# Fitting a nanobody to a bacterial PTS EIIA domain

The chemical problem at this site is that greasy side chains, charged groups and exposed backbone lie close together across helices and loops. A binder has to cover the nonpolar parts without stranding polar groups away from water. The target is a bacterial PTS EIIA type-2 domain-containing protein, and the binders are a ranked series of nanobody variants. All structures here are predicted, and each mutation's effect is inferred from a computed assessment of the interface, not measured.

Target sequence: MEVKDIVDIDTIKTNMNVKSKEEAIQKLAEVLLANEYITDVEAFLKDIYAREAVGQTGIGNYIAIPHGNSDAVQKVGVAIGITEQEIPWETLDGKGVKGIILFVVPKQNDGSKQHLKLLSLFARKLGNDEVVEKMLMAKNAEDVKAALI

Starting nanobody: EVQLLESGGGLVQPGGSLRLSCAASGFTFSGSIMSWVRQAPGKGPEWVSGIMVEIGVGYYARSVKGRFTISRDNSKNTLYLQMNSLRAEDTAVYYCARARPGYGGGSIDEYFDYRGQGTLVTVSS

Predicted complex (target, then binder):
Amino acid sequence: MEVKDIVDIDTIKTNMNVKSKEEAIQKLAEVLLANEYITDVEAFLKDIYAREAVGQTGIGNYIAIPHGNSDAVQKVGVAIGITEQEIPWETLDGKGVKGIILFVVPKQNDGSKQHLKLLSLFARKLGNDEVVEKMLMAKNAEDVKAALI
Amino acid sequence: EVQLLESGGGLVQPGGSLRLSCAASGFTFSGSIMSWVRQAPGKGPEWVSGIMVEIGVGYYARSVKGRFTISRDNSKNTLYLQMNSLRAEDTAVYYCARARPGYGGGSIDEYFDYRGQGTLVTVSS
């Protein structure tokens, strides 16, 4: 499974006018519902926030990777949001966030490692300064996807 | 009680290498997001590197990317920073830090709930 296989232009939002982590995650979850990645926004968000309570999902350089295993997931993927302005988020480097990759991973009981591999693939890409710079400067979903592949 | 004890600092020539260690106790190390922070003489603290819990991938400040490698050994409750190709501007006291859960915004000191006493790295010819 590669990044290009799970990046869906229909779940990428640019110029998001949001002021908080909660607002950003809510809007991306609604996009996921509309595109049939999840069945229930409230149930999905409960699982995302259970993970947020463990520790930071902001990896620095204005990027966050919120995630959580959820029974509400129908299809593995991501929602990506680029905000108009920096918003507050718990991050490793103490800066806020402008780029959000919200991971869509099913709850597992059998020990599947696929979602950890997916998270690791994105995390490694997002450690590249040029990738992040291009993604955060993108004005449309196509340019966001192009930065990540 | 939470304790973080840094070691491995010293005097090294430009281009040299050092490996810093941080012995952790008093909390569940394997479940904690850990970072290295440095403070050069006369400057404020600068985040250097961090490592996430679930994925084990290290993240780095631009000034050290490609030269430093963060790692952790959960069986020994120890955090490491391998520093290669050291430069004079890397001279600082290096601190091991535990990330504060749920805290947003503000300065780098507000993002860490524990910080060790530090180990001095001096890069000089």
């Amino acid at each position: 499974m590669e990044v290009k296989d799970i990046v869906d232009i229909d779940t990428i939002k640019t110029n998001m006018n949001v002021k908080s982590k909660e607002e950003a995650i809510q809007k991306l979850a609604e996009v996921l519902l509309a595109n049939e990645y999840i069945t229930d926004v409230e149930a999905f968000l409960k699982d995302i926030y259970a993970r947020e309570a463990v520790g930071q999902t902001g990896i620095g350089n204005y990027i966050a990777i919120p995630h959580g295993n959820s029974d509400a997931v129908q299809k593995v993927g991501v929602a990506i949001g680029i905000t108009e302005q920096e918003i507050p988020w718990e991050t490793l480097d103490g800066k806020g966030v402008k780029g959000i990759i919200l991971f869509v991973v099913p709850k597992q009981n059998d020990g599947s490692k696929q979602h950890l591999k997916l998270l690791s693939l994105f995390a490694r890409k997002l450690g590249n300064d040029e990738v992040v710079e291009k993604m955060l400067m993108a004005k449309n979903a196509e340019d966001v996807k192009a930065a990540l592949i | 009680e939470v304790q973080l004890l840094e070691s491995g600092g010293g005097l090294v020539q430009p281009g040299g290498s050092l490996r810093l260690s941080c012995a952790a106790s008093g909390f569940t190390f394997s479940g904690s997001i850990m970072s290295w922070v440095r403070q050069a003489p006369g400057k404020g603290p600068e985040w250097v590197s961090g490592i996430m819990v679930e994925i084990g991938v290290g993240y780095y400040a631009r000034s050290v990317k490609g030269r430093f490698t963060i790692s952790r050994d959960n069986s020994k409750n120890t955090l490491y920073l391998q520093m290669n190709s050291l430069r004079a501007e890397d001279t600082a006291v290096y601190y091991c830090a535990r990330a504060r859960p749920g805290y947003g915004g503000g300065s780098i000191d507000e993002y860490f709930d524990y910080r060790g006493q530090g180990t001095l790295v001096t890069v000089s010819s």

Numbering runs sequentially along each chain and follows no antibody scheme. Each mutant is compared with the parent, meaning the best design so far.

## CDR2 and the target's helices and loops

V57I adds a carbon to a CDR2 valine that rests against target Ala123. The mutant ranks about level with the parent, so valine stays. Isoleucine also reaches Ser120 and Arg124 on the same target helix, but that extra coverage apparently adds little.

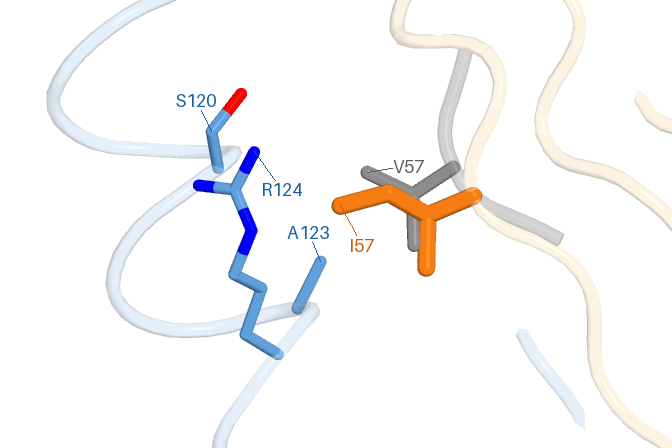
V57I is shown with the old side chain in gray, the new one in orange, and target Ser120, Ala123 and Arg124 in blue. These views use one predicted model apiece and draw its polar contacts as dashes; the text goes by what most predictions agree on, which may be fewer bonds.

Y59L replaces a CDR2 tyrosine that lies against target Ile59, Leu92, Ala123 and Gly127. It scores below the parent. The mutant has no reliably modelled placement, so I can only suggest that branched leucine covers this broad patch less well than a flat ring.

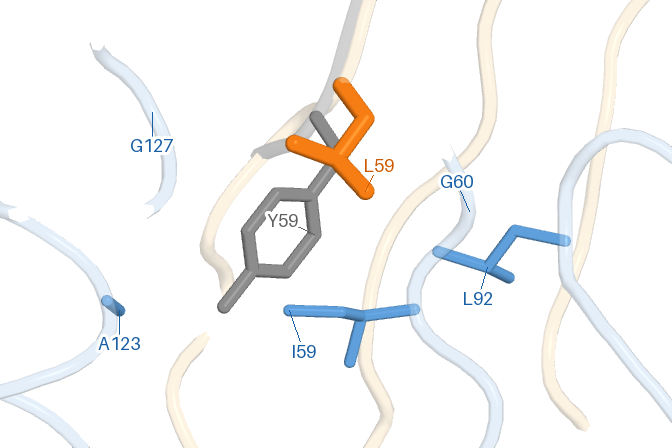
Y59L is drawn with target Ile59, Leu92, Ala123 and Gly127.

G50K puts a long, charged side chain on a CDR2 glycine that only grazes target Leu92. The modelled interaction gets much weaker, and no dependable arrangement of the complex emerges. Probably there is too little room here for lysine, and too little water for its charge.

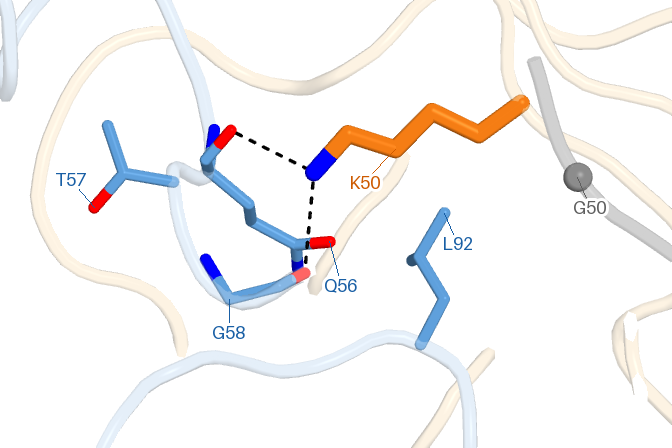
G50K appears alongside target Gln56, Thr57, Gly58 and Leu92.

Y59S trades the tyrosine spanning target Ile59, Leu92, Ala123 and Gly127 for a small hydroxyl side chain. This is a poorer predicted binder. Serine hydrogen bonds to the backbone of target Ile59, but the nanobody shifts. Binder Val57 and Tyr103 find new contacts, while framework Trp47 loses its hydrogen bond to the target Leu92 backbone. The gains seem not to repay the loss of the ring.

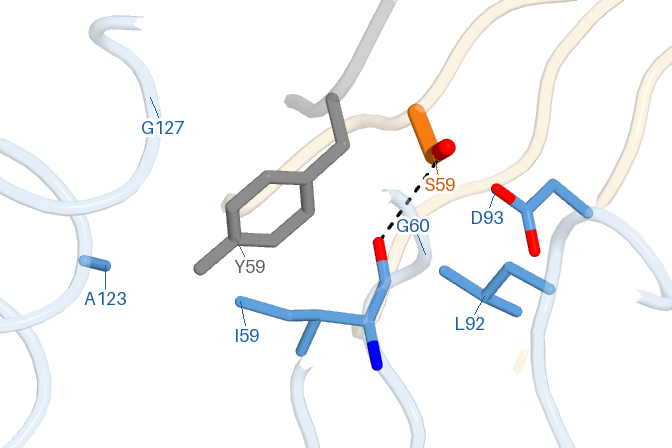
Y59S is shown among target Ile59, Leu92, Asp93, Ala123 and Gly127.

M52E introduces an acid where a CDR2 methionine touches target Ile59. The mutant ranks far lower. Its position on the target is too uncertain to read contacts from, but stripping water from a carboxylate beside an isoleucine would plausibly be costly.

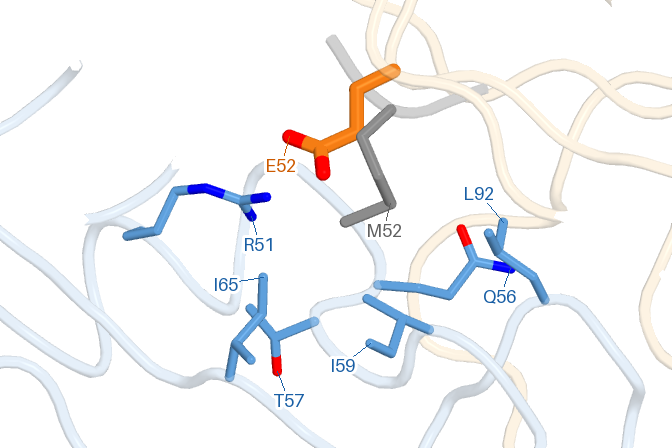
M52E is laid onto the parent's pose, with target Arg51, Thr57, Ile59, Ile65 and Leu92.

E54F places an aromatic ring where a CDR2 glutamate forms a salt bridge with target Arg51. It scores below the parent, which is still the starting design. Without a trustworthy model of the complex, this mutant alone cannot separate the loss of charge from the addition of nonpolar bulk.

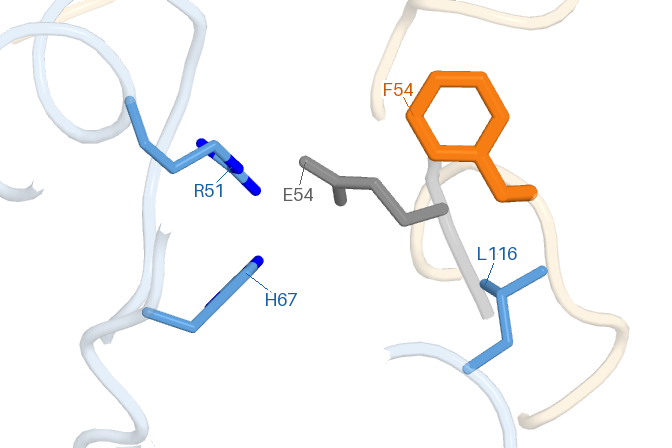
E54F is pictured with target Arg51, His67 and Leu116.

## CDR3 and the loop around target Glu90

G104R gives a side chain to a CDR3 glycine that just brushes target Trp89 and Glu90. The modelled interaction gets stronger, and this mutant becomes the parent. Arginine lies along target Lys21, Pro88, Trp89 and Glu90 and forms salt bridges with Glu22 and Glu90, which likely outweigh repulsion from Lys21. Elsewhere, binder Met52 meets target Thr57, binder Pro101 meets target Val54, and binder Tyr111 hydrogen bonds to the target Gly94 backbone.

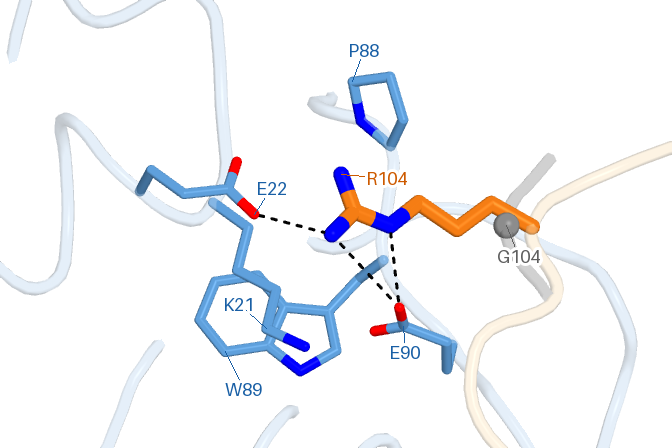
G104R is shown with target Lys21, Glu22, Pro88, Trp89 and Glu90.

G102K adds a positive charge at another CDR3 glycine, also in glancing contact with target Glu90. It ranks lower and is dropped. Lysine gains no salt bridge and still hardly meets the acid. Binder Tyr111 picks up target Glu90, but binder Met52, Ile55 and Pro101 lose contacts. Glycine may permit a loop shape that lysine disturbs.

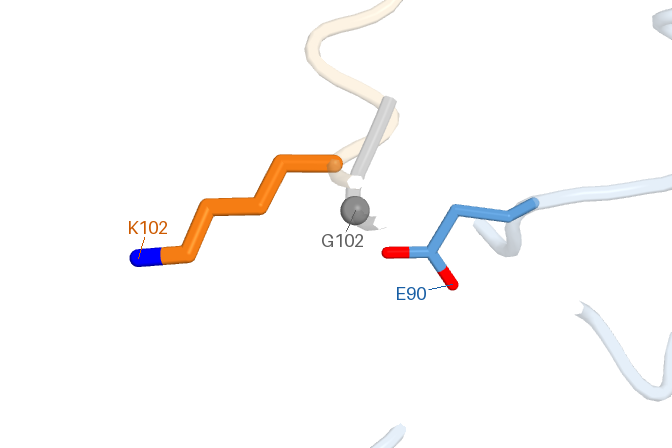
G102K is drawn beside target Glu90.

## CDR2 at the patch around target Ala123

Y59W enlarges the CDR2 ring, which in this parent contacts target Ile59, Leu92 and Ala123. The result is a poorer predicted binder, so tyrosine stays. Tryptophan touches the same residues, but contacts around it rearrange, and binder Met52 comes away from target Thr57 and Ile59. In this setting, the larger ring may fit at its neighbors' expense.

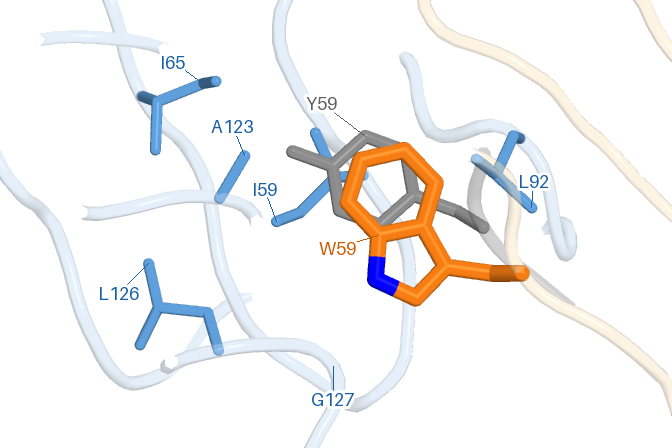
Y59W appears with target Ile59, Ile65, Leu92, Ala123 and Leu126.

## CDR3 along the target's loops

R104A cuts back the CDR3 arginine that pairs with target Glu22 and Glu90. The mutant scores below the parent, and arginine is retained. Alanine still touches target Pro88 and Trp89, and binder Tyr59 gains a hydrogen bond to the target Ala123 backbone, but the salt bridges vanish. That suggests arginine's charge, reach or both matter here.

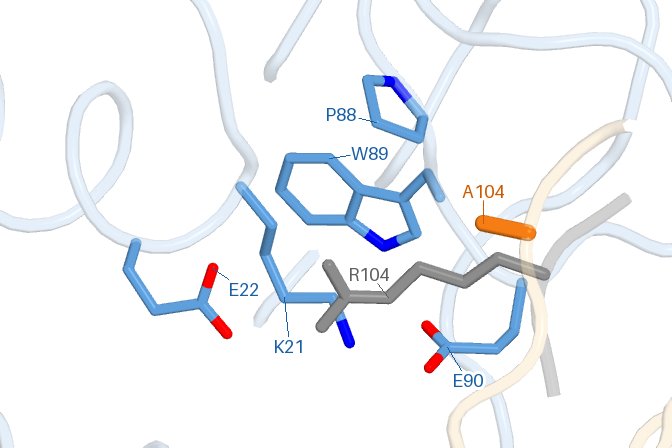
R104A is pictured with target Lys21, Glu22, Pro88, Trp89 and Glu90.

A99H installs a polar ring at a CDR3 alanine that scarcely reaches target Gln56. It ranks higher and is carried forward. Histidine settles against target Gln56 and Leu92, although binder Met52 and Pro101 lose touch with target Ile65 and Val54, respectively. A flat, polar ring probably suits a gap bordered by both an amide and a hydrocarbon.

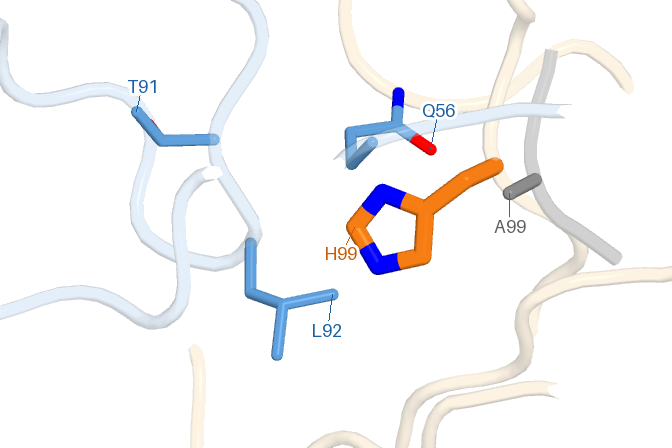
A99H is shown with target Gln56, Thr91 and Leu92.

Y111R replaces a CDR3 tyrosine that lies on target Asp93 and Gly94 and hydrogen bonds to the latter's backbone. This is a better predicted binder and takes over as parent. Arginine covers the same residues but hydrogen bonds to the backbone of target Leu92 and Asp93. No salt bridge to Asp93 appears, so the likelier explanation is that arginine's hydrogen bond donors match the loop's carbonyls.

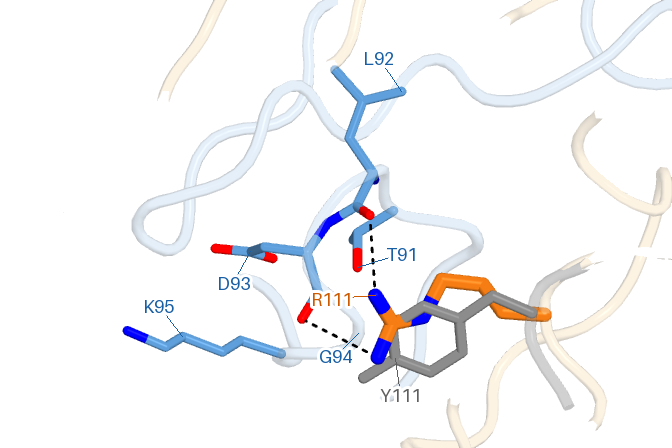
Y111R is drawn along target Thr91, Leu92, Asp93, Gly94 and Lys95.

R104G restores the starting glycine, now with His99 and Arg111 present, in place of the arginine bridging target Glu22 and Glu90. The modelled interaction gets weaker, so the parent stands. Glycine only skims target Trp89 and Glu90. The other CDR3 mutations evidently do not make Arg104 redundant.

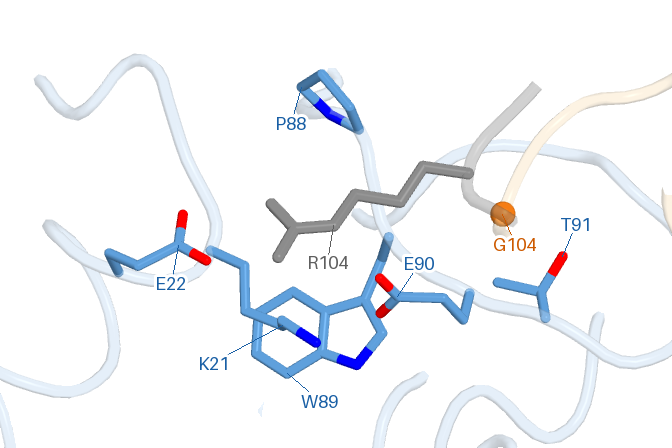
R104G appears with target Lys21, Glu22, Pro88, Trp89 and Glu90.

## The polar and aromatic contacts of CDR2

E54N substitutes a shorter, neutral amide for the glutamate, which here pairs with target Arg51 and hydrogen bonds to target His67. The ranking is essentially unchanged, and glutamate is kept. Asparagine makes only faint contact with target Arg51, His67 and Leu116. The salt bridge therefore looks dispensable, and phenylalanine's earlier penalty may reflect its greasy bulk, though the two mutants have different parents.

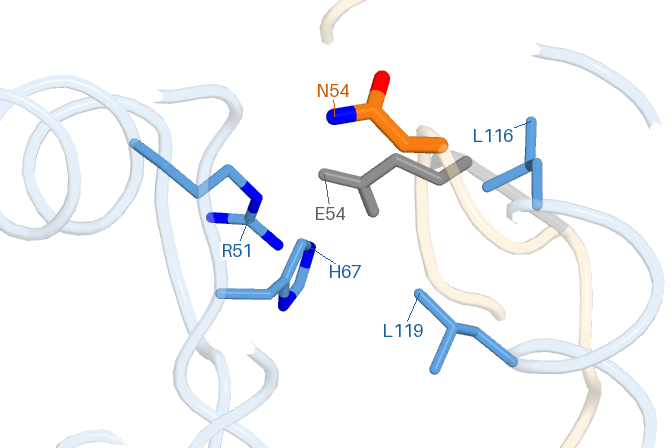
E54N is shown with target Arg51, His67, Leu116 and Leu119.

Y59W returns in a parent carrying His99 and Arg111, where tyrosine touches target Ile59, Leu92, Ala123 and Gly127 and hydrogen bonds to the Ala123 backbone. It scores about even with the parent and is not adopted. Tryptophan preserves these contacts except Gly127. Binder Met52 now gains target Thr57 and Ile65, while binder Glu54 loses its salt bridge. The cost of the larger ring seems to depend on how its neighbors settle.

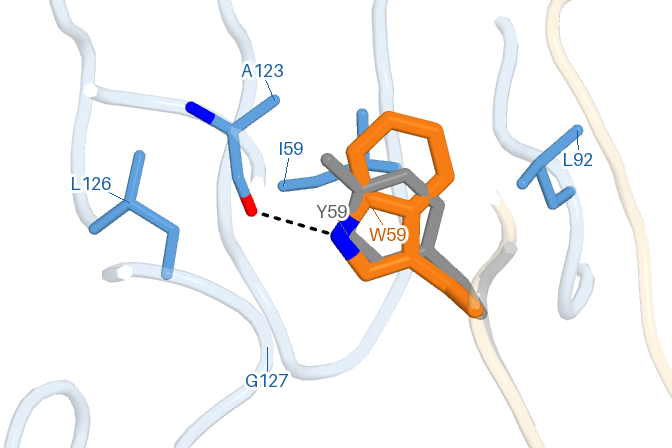
Y59W is pictured with target Ile59, Leu92, Ala123, Leu126 and Gly127.

## The whole interface

The best design of the series combines A99H, G104R and Y111R, all in CDR3. It ranks far higher than the start, and its interface is predicted with confidence.

Final nanobody: EVQLLESGGGLVQPGGSLRLSCAASGFTFSGSIMSWVRQAPGKGPEWVSGIMVEIGVGYYARSVKGRFTISRDNSKNTLYLQMNSLRAEDTAVYYCARHRPGYRGGSIDERFDYRGQGTLVTVSS

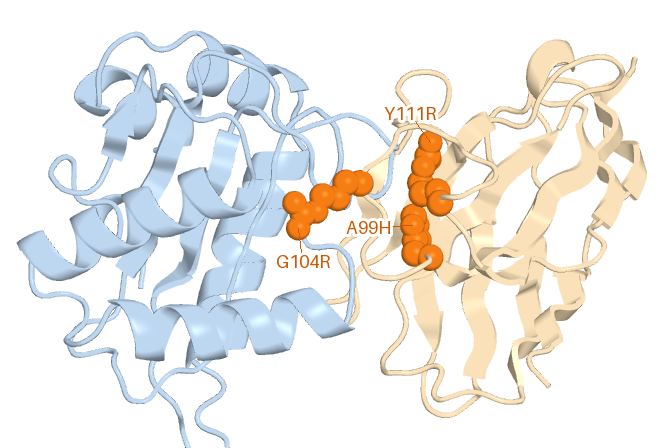
The final complex has the target in pale blue, the binder in pale orange, and the side chains from A99H, G104R and Y111R as orange spheres.

The predictions favor a CDR3 that reaches the target's loops. That means a long, positive side chain at 104 for target Glu22 and Glu90, a polar ring at 99 against target Gln56 and Leu92, and hydrogen bond donors at 111 for the backbone of target Leu92 and Asp93.

In CDR2, they favor an aromatic at 59, with tyrosine the more consistent choice, along with glycine at 50, nonpolar methionine at 52 and a polar residue at 54. Valine and isoleucine serve about equally at 57. Binder Ile33, Trp47 and Ile55 add packing, and binder Lys65 pairs with target Asp129, but no mutant tests them.

The changes the predictions discourage most are lysine at 50 and glutamate at 52, both charges beside nonpolar target residues. They also argue against removing the ring at 59, placing phenylalanine at 54, shortening Arg104, or putting lysine at 102 merely because an acid lies nearby.